Side-chain requirements of a minibinder for a DUF1579 domain-containing protein

The site on this DUF1579 domain-containing protein posed a problem of mixed chemistry: its strands and loops placed aromatic and aliphatic groups among arginines, acids and amides. An 82-residue binder had to accommodate all of them with two helices. All structures were modeled, and every effect on binding is a prediction, not a measurement.

Target sequence: MTYLTPQQARKEMFALVATTWAAKAGAIVSPIPEVRYQGVEEAKVPGADKFWMRAGTTTVTTRQSGHALPEGPDGSPVVFTNYGFITLQIFAPMKGKDVWAKGELLAELGQCMFMASETGGSVWFRNPRIREINNDGTWFRWNVIADYQFDQVKGS

Starting binder sequence: SDAEEEMSKAYRKYEREMDAAMQRAGQRIARAGFDEDEFEEVLDEVERDMDAIFNRWFRKYQRLEREEEEEDEDERRRRRRR

Computed backbone of the complex, before any changes:
Amino acid sequence: MTYLTPQQARKEMFALVATTWAAKAGAIVSPIPEVRYQGVEEAKVPGADKFWMRAGTTTVTTRQSGHALPEGPDGSPVVFTNYGFITLQIFAPMKGKDVWAKGELLAELGQCMFMASETGGSVWFRNPRIREINNDGTWFRWNVIADYQFDQVKGS
Amino acid sequence: SDAEEEMSKAYRKYEREMDAAMQRAGQRIARAGFDEDEFEEVLDEVERDMDAIFNRWFRKYQRLEREEEEEDEDERRRRRRR
Repeated sequence: MTYLTPQQARKEMFALVATTWAAKAGAIVSPIPEVRYQGVEEAKVPGADKFWMRAGTTTVTTRQSGHALPEGPDGSPVVFTNYGFITLQIFAPMKGKDVWAKGELLAELGQCMFMASETGGSVWFRNPRIREINNDGTWFRWNVIADYQFDQVKGS
Repeated sequence: SDAEEEMSKAYRKYEREMDAAMQRAGQRIARAGFDEDEFEEVLDEVERDMDAIFNRWFRKYQRLEREEEEEDEDERRRRRRR
């Protein structure tokens, strides 16, 4: 699939996160840490003794690709390139065996999700990075951020 | 309990604020037009926003825990009379 709507792109990106996490996070932490998603309401605070992660995206639509805007009813469809970024917030508990090292490995897993996606078809990722965030007394934290783009057809 | 309900409400506010921060970042990029330097600036801002949102929620979480502990201690003191 070469062209996506913003909704399809978000679904594809969250599916990538869910599938990769389900396949690989268990080798780092058992049971597999909970993933929470932007737009999905959760009633309860994650336990202070738990690893967990929260994913979110934002997309900006442009009109720059294809060199042409829509013409009258006889014009060709126009390709737009959409840009955005995906964030993974990763949390490790303050107590337990090797919790910092495990959190770091989970963050590296998150970064790797977006490094191998150059040939993933419809969504292209760039510049995945990890930032370790200062300790706040309950969880150690990392942010994984990656830029993305995908093409969309809007047309006559 | 009342404390658990208040903590749950505070957490849901945190989630909504995080979602709103992502939406604001997208709107900021859209208004400014795409430019590589401005995109990086928006990313830096959203990270600062996420940290600020988390810290506000976490301070409230810590305050609610302390208040619950103090109430429990006061009750235990009243019960120890002879």

Each mutant was compared with the parent, the best design up to that point. Mutated residues belong to the binder, and the partners they contact belong to the target.

Mutant 1. Met18→His/Phe39→Val changed a helix 1 methionine that grazed Arg54 and Gln89 and a helix 2 phenylalanine that packed against Gly84, Phe85 and Asp147. With both installed, the binder was predicted to be inferior. His18 rested on Gln89, while Val39 only brushed Phe85. Lost bulk at 39 was a plausible cause, though neither mutation was tested alone.

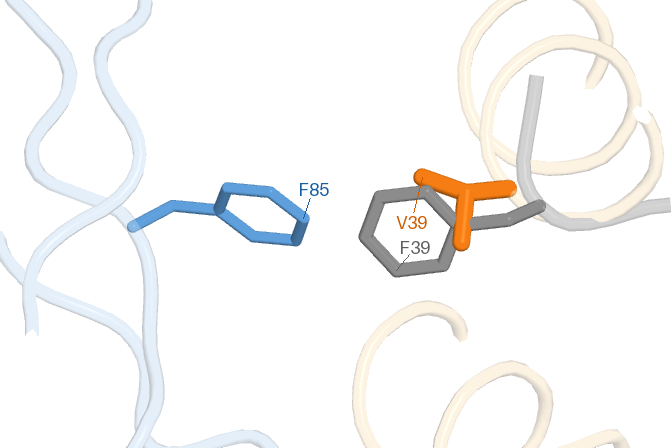
Phe39→Val near target Phe85, with the old binder laid onto the new pose, the old side chain gray, the new one orange and target residues blue. In every panel, a dashed line is a polar contact in that particular model; some don't hold up in repeat predictions, and the text doesn't count them.

Mutant 2. Met22→His replaced a helix 1 residue lying across Gly56, Thr57, Thr58, Phe85 and Thr87. Modeling marked it as a likely improvement, and it became the parent. His22 still covered Gly56 through Thr58 and hydrogen-bonded to Thr87. A ring with polar nitrogens probably suited this threonine-rich patch.

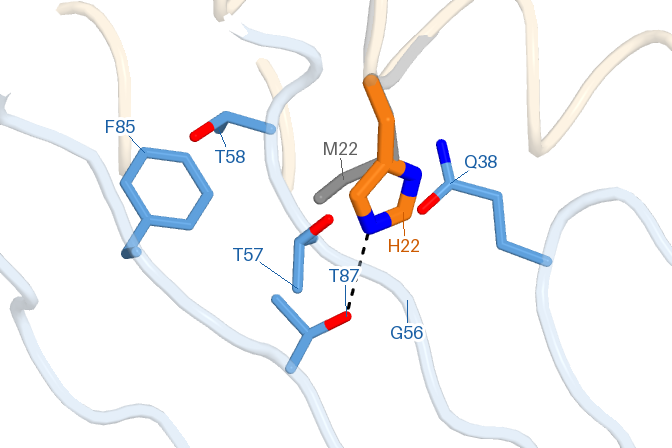
Met22→His among target Gly56, Thr57, Thr58, Phe85 and Thr87.

Mutant 3. Asn55→Gln lengthened a helix 2 amide that scarcely reached Arg141. The mutation seemed binding-neutral in the model and was not kept. Gln55 formed a hydrogen bond to Asp136, perhaps too exposed to offer much over water.

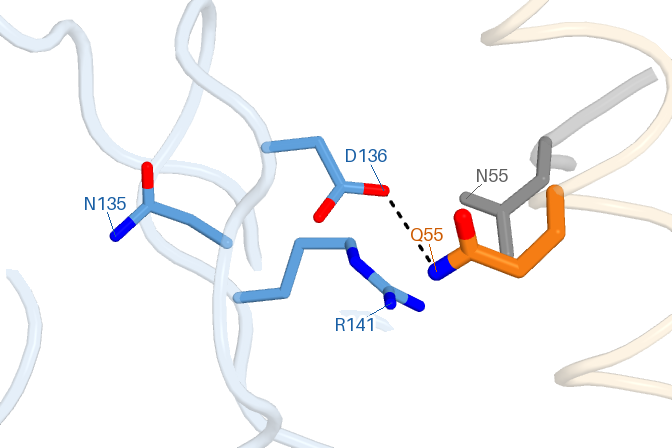
Asn55→Gln near target Asn135, Asp136 and Arg141.

Mutant 4. Glu15→Lys/Ala25→Met altered two helix 1 residues, the first lying against Glu42 and the second just skimming Thr58 and Phe85. The pair pushed predicted binding sharply downward. No reliable pose emerged, so repulsion between Lys15 and nearby target arginines, or crowding by Met25, remained conjecture.

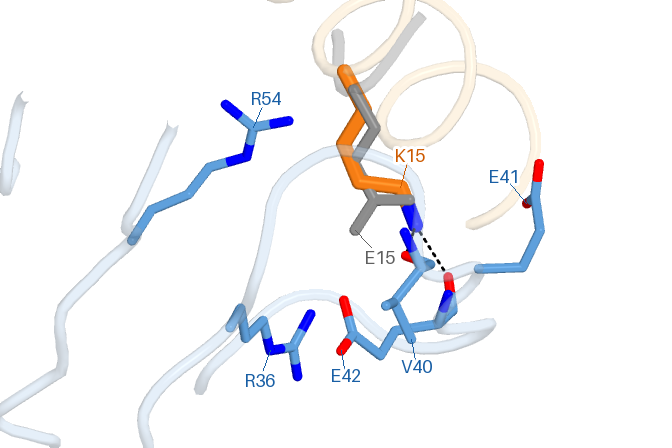
Glu15→Lys near target Arg36, Glu41, Glu42 and Arg54.

Mutant 5. Tyr11→Asn removed a helix 1 ring that hydrogen-bonded to Arg36 and packed against Arg36, Val45 and Pro46. The change greatly decreased computed affinity. Asn11 retained the Arg36 bond and added one to the Glu42 backbone, but lost the packing, suggesting that the ring mattered more than the polar group.

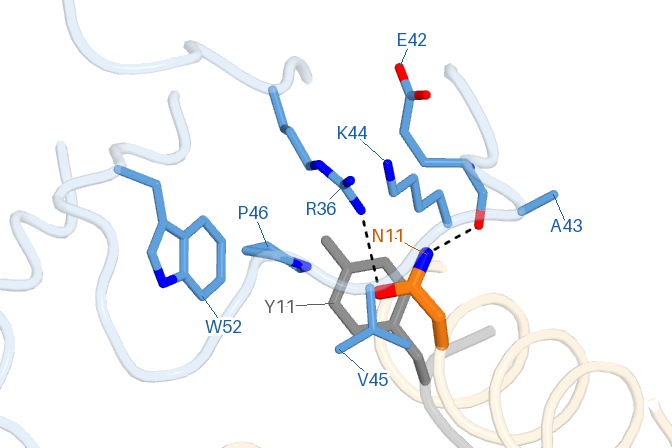
Tyr11→Asn with target Arg36, Glu42, Val45 and Pro46.

Mutant 6. Phe54→Ser took away a helix 2 ring seated on Phe91 and Arg141. The resulting binder was predicted to be equivalent, and the parent stood. Ser54 hydrogen-bonded to Gln89 and binder Phe58 gained contact with Phe91, which may together have offset the missing ring.

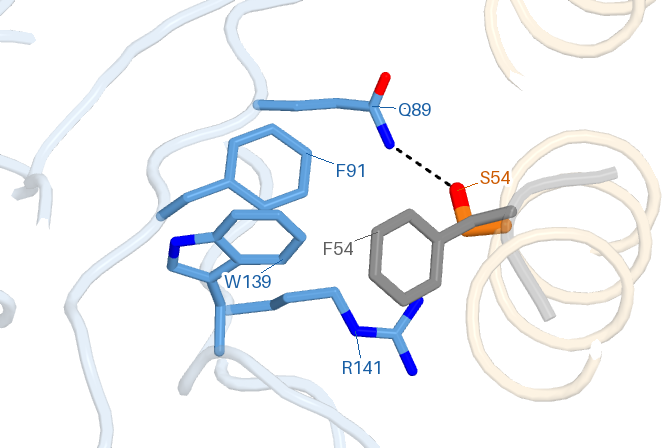
Phe54→Ser with target Gln89, Phe91, Trp139 and Arg141.

Mutant 7. Val46→Leu enlarged a helix 2 residue resting on Phe85. It was a predicted improvement and was carried forward. Leu46 made only glancing contact with Thr58 and Thr87, so the contacts did not explain the gain. Leucine's greater helix propensity may have contributed.

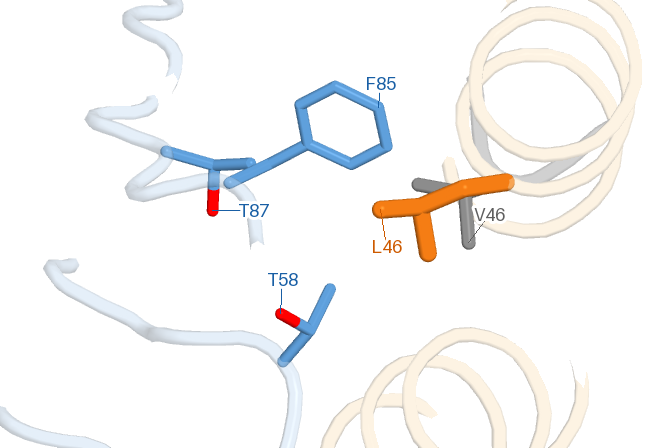
Val46→Leu near target Thr58, Phe85 and Thr87.

Mutant 8. Met50→Thr shortened a helix 2 side chain that lay against Thr87 and Gln89. It appeared to hurt modeled binding severely. Thr50 made no lasting target contact, and binder Met18 and Glu47 lost their packing on Gln89 and Ile145, respectively. The short, branched residue probably left a gap mid-interface.

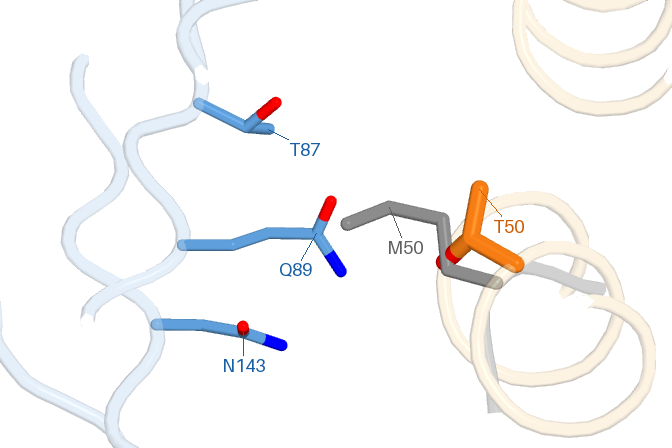
Met50→Thr near target Thr87, Gln89 and Asn143.

Mutant 9. Asp19→Trp/Gly26→Lys introduced two large residues into helix 1. Asp19 had touched Gln38, hydrogen-bonded to the Gly39 backbone and formed a salt bridge with Arg54; Gly26 had grazed Thr58 and Thr59. Predicted binding fell steeply. With no dependable pose, the lost polar bonds could not be distinguished from crowding at either position.

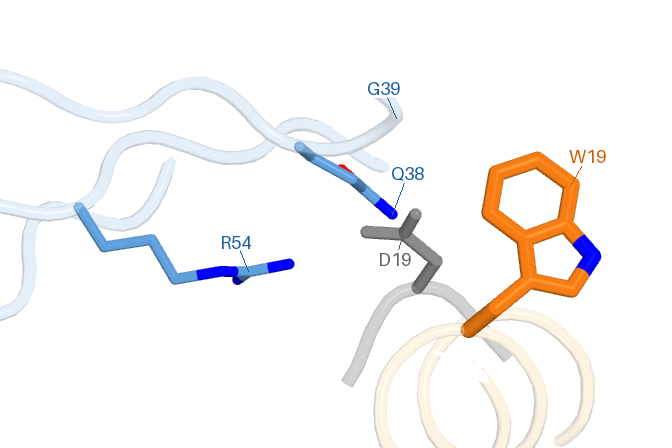
Asp19→Trp near target Gln38, Gly39 and Arg54.

Mutant 10. Glu47→Asp trimmed a helix 2 acid that packed against Arg131 and Ile145 and formed a salt bridge with Arg131. The change greatly decreased predicted affinity. Asp47 kept the bridge and hydrogen-bonded to Asn143 but lost both packing contacts, so charge alone appeared insufficient.

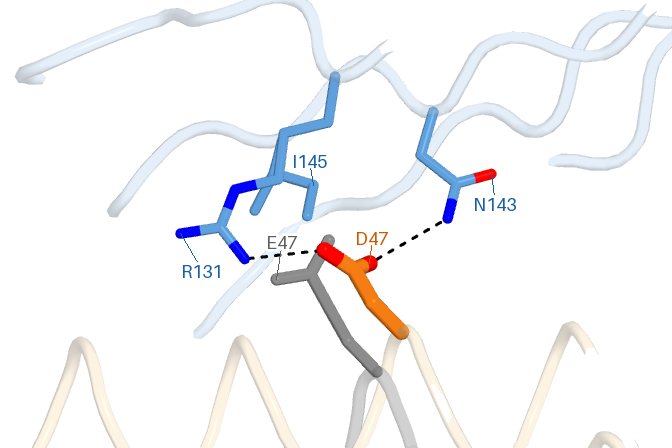
Glu47→Asp with target Arg131, Asn143 and Ile145.

Mutant 11. Glu47→Leu made the same neighbor of Arg131 and Ile145 nonpolar. With leucine installed, the binder was computed to be equivalent, and glutamate was retained. Leu47 lost the salt bridge but still packed against Ile145. Taken with the aspartate result, this pointed to nonpolar contact with Ile145 as the main requirement.

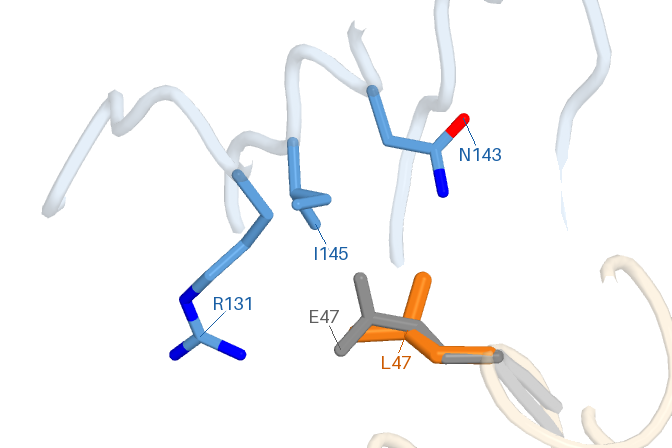
Glu47→Leu with target Arg131, Asn143 and Ile145.

Mutant 12. Ser8→Leu/Phe54→Asn replaced a helix 1 serine hydrogen-bonded to the Ala43 backbone and the ring that now contacted Phe91, Trp139 and Arg141. The pair was a predicted improvement and became the parent. Leu8 packed against Lys44 and Val45, while Asn54 hydrogen-bonded to Gln89 and still touched Phe91 and Arg141, as binder Phe58 now did too. Better coverage of the target loop, the new polar bond, or both could have been responsible.

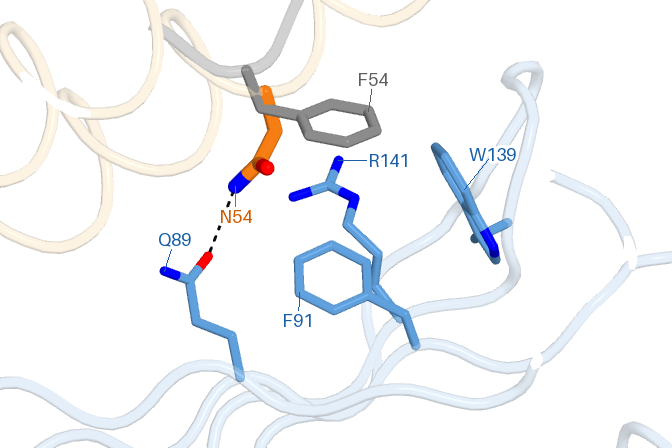
Phe54→Asn with target Gln89, Phe91, Trp139 and Arg141.

Mutant 13. Ile29→Leu/Glu40→Asp changed a helix 1 residue lying on Thr58, Tyr83 and Phe85 and a helix 2 acid with no persistent partner. The pair seemed neutral for predicted binding and was dropped. Leu29 exchanged Tyr83 for Gly84, probably offering similar nonpolar cover, and Asp40 stayed unengaged.

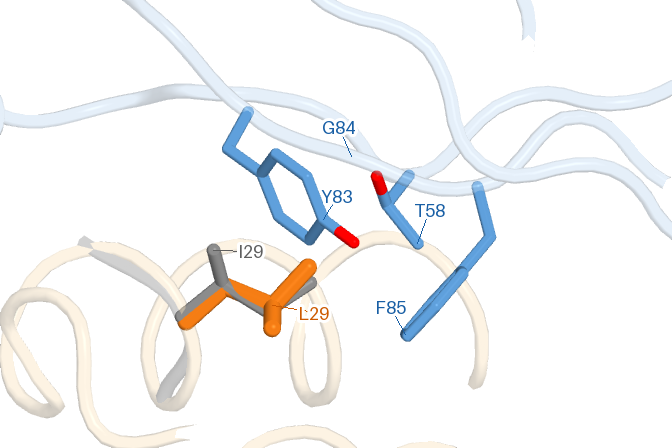
Ile29→Leu with target Thr58, Tyr83, Gly84 and Phe85.

Mutant 14. Asn55→Gln was repeated in the newer parent, where Asn55 again only skirted Arg141. It left computed binding essentially unmoved and was not adopted. Gln55 held no stable contact this time, consistent with a peripheral position.

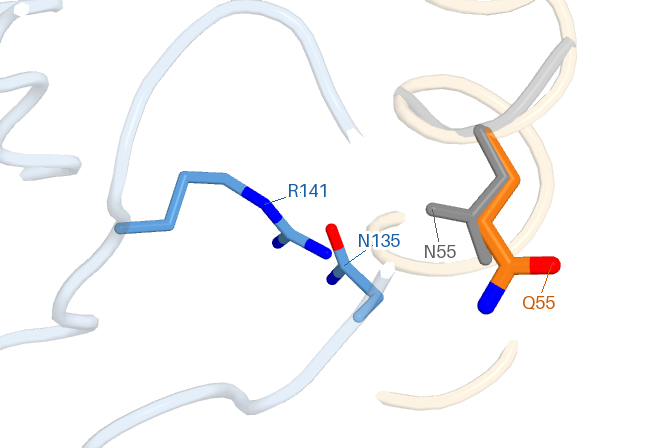
Asn55→Gln near target Asn135 and Arg141.

Mutant 15. Phe39→Met/Leu43→Ala altered two helix 2 residues, the first covering Tyr83, Gly84, Phe85 and Asp147, the second Phe85 and Ile145. Predicted affinity did not appreciably change, and the parent was kept. Met39 still reached Tyr83 and Phe85, while Ala43 and binder Val42 touched Phe85. That ring remained covered, which may explain the tolerance.

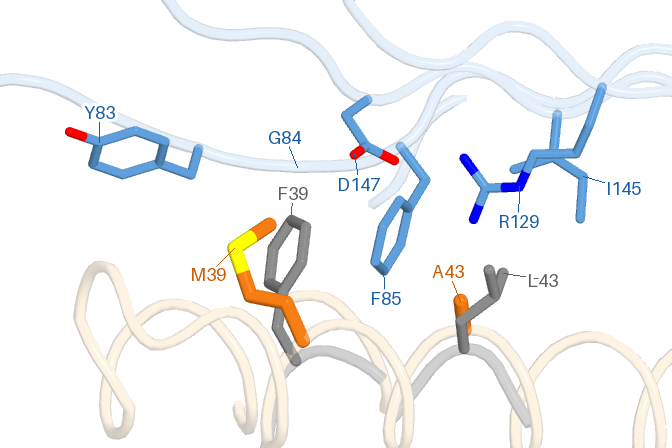
Phe39→Met/Leu43→Ala with target Tyr83, Gly84, Phe85, Ile145 and Asp147.

Mutant 16. Glu47→Leu was retested, with the glutamate now hydrogen-bonded to Asn143 as well as engaging Arg131 and Ile145. The binder was again predicted to be equivalent, and Glu47 stayed. Leucine preserved only the Ile145 packing, supporting the view that the polar bonds were replaceable.

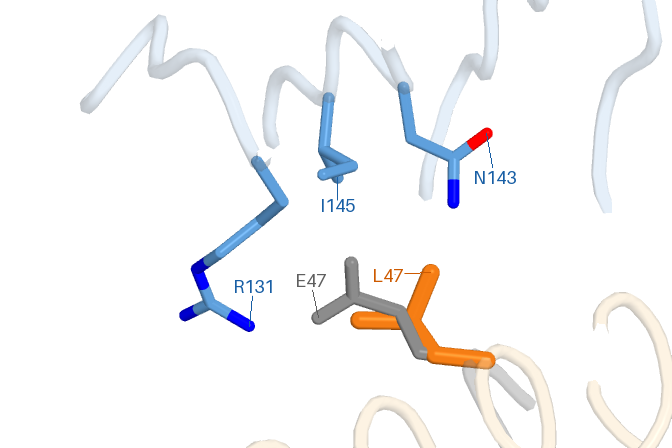
Glu47→Leu with target Arg131, Asn143 and Ile145.

Mutant 17. Leu43→Ala, now alone, truncated the side chain touching Phe85 and Ile145. It was a wash in the model and was not retained. Ala43 lost Ile145 but kept Phe85, where binder Val42 again joined it and perhaps compensated.

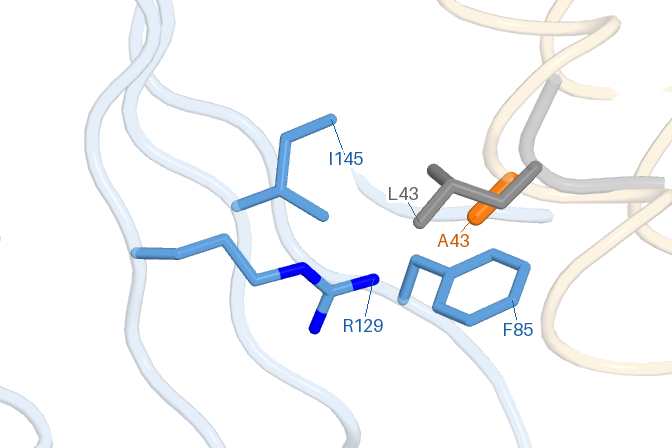
Leu43→Ala near target Phe85, Arg129 and Ile145.

Mutant 18. Glu40→Asp, also alone, shortened the acid that lacked a regular target partner. It seemed neutral for computed binding, and the parent remained. Asp40 likewise found no partner, so length probably mattered little here.

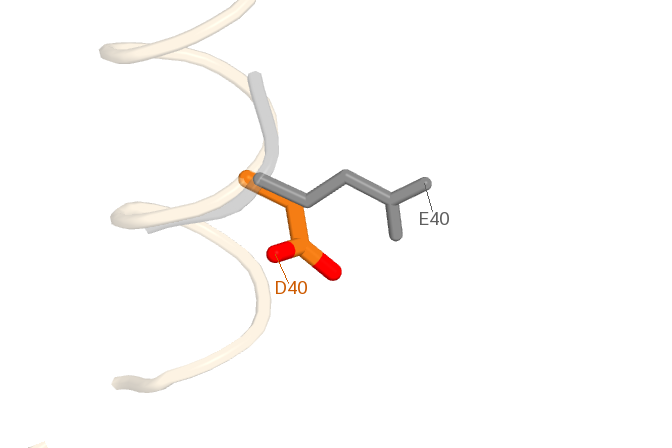
Glu40→Asp, with no target residue close enough to be drawn.

Mutant 19. Tyr61→Arg replaced a helix 2 ring lying against Val45, Ala48 and Thr138. It moved predicted binding in neither direction and was set aside. Arg61 only brushed Thr138 and Trp139, suggesting that the ring's packing at this edge contributed little.

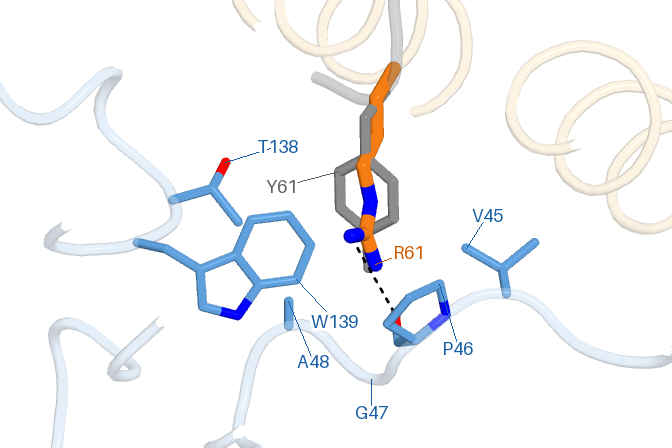
Tyr61→Arg near target Val45, Ala48, Thr138 and Trp139.

The best design overall was mutant 12, carrying Ser8→Leu/Met22→His/Val46→Leu/Phe54→Asn. Its interface was modeled with confidence, and it was predicted to bind far better than the starting design.

Final binder sequence: SDAEEEMLKAYRKYEREMDAAHQRAGQRIARAGFDEDEFEEVLDELERDMDAINNRWFRKYQRLEREEEEEDEDERRRRRRR

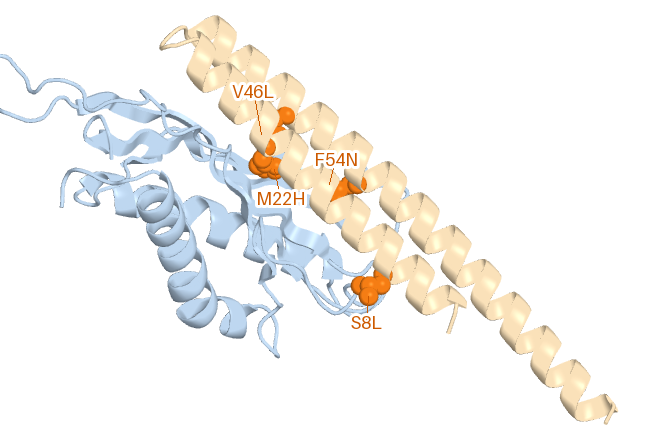
The final complex, with the target pale blue, the binder pale orange and side chains that differ from the start shown as orange spheres.

The predictions favored close packing at three binder positions: an aromatic ring at 11 against target Arg36, Val45 and Pro46; a long side chain such as methionine at 50 against Thr87 and Gln89; and glutamate or leucine at 47, reaching Ile145. They also favored histidine at 22, bonded to Thr87, leucine at 46 and, as a pair, Leu8 on the Lys44–Val45 loop with Asn54 beside Gln89. Binder positions 40, 43, 55 and 61 tolerated the substitutions tried.

The models argued against short polar residues at binder positions 11, 47 and 50, even where a hydrogen bond or salt bridge survived. Less conclusively, because the evidence came from double mutants, they favored keeping the acids at 15 and 19 near target Arg54, small residues at 25 and 26, and methionine at 18 with phenylalanine or methionine at 39 over target Phe85.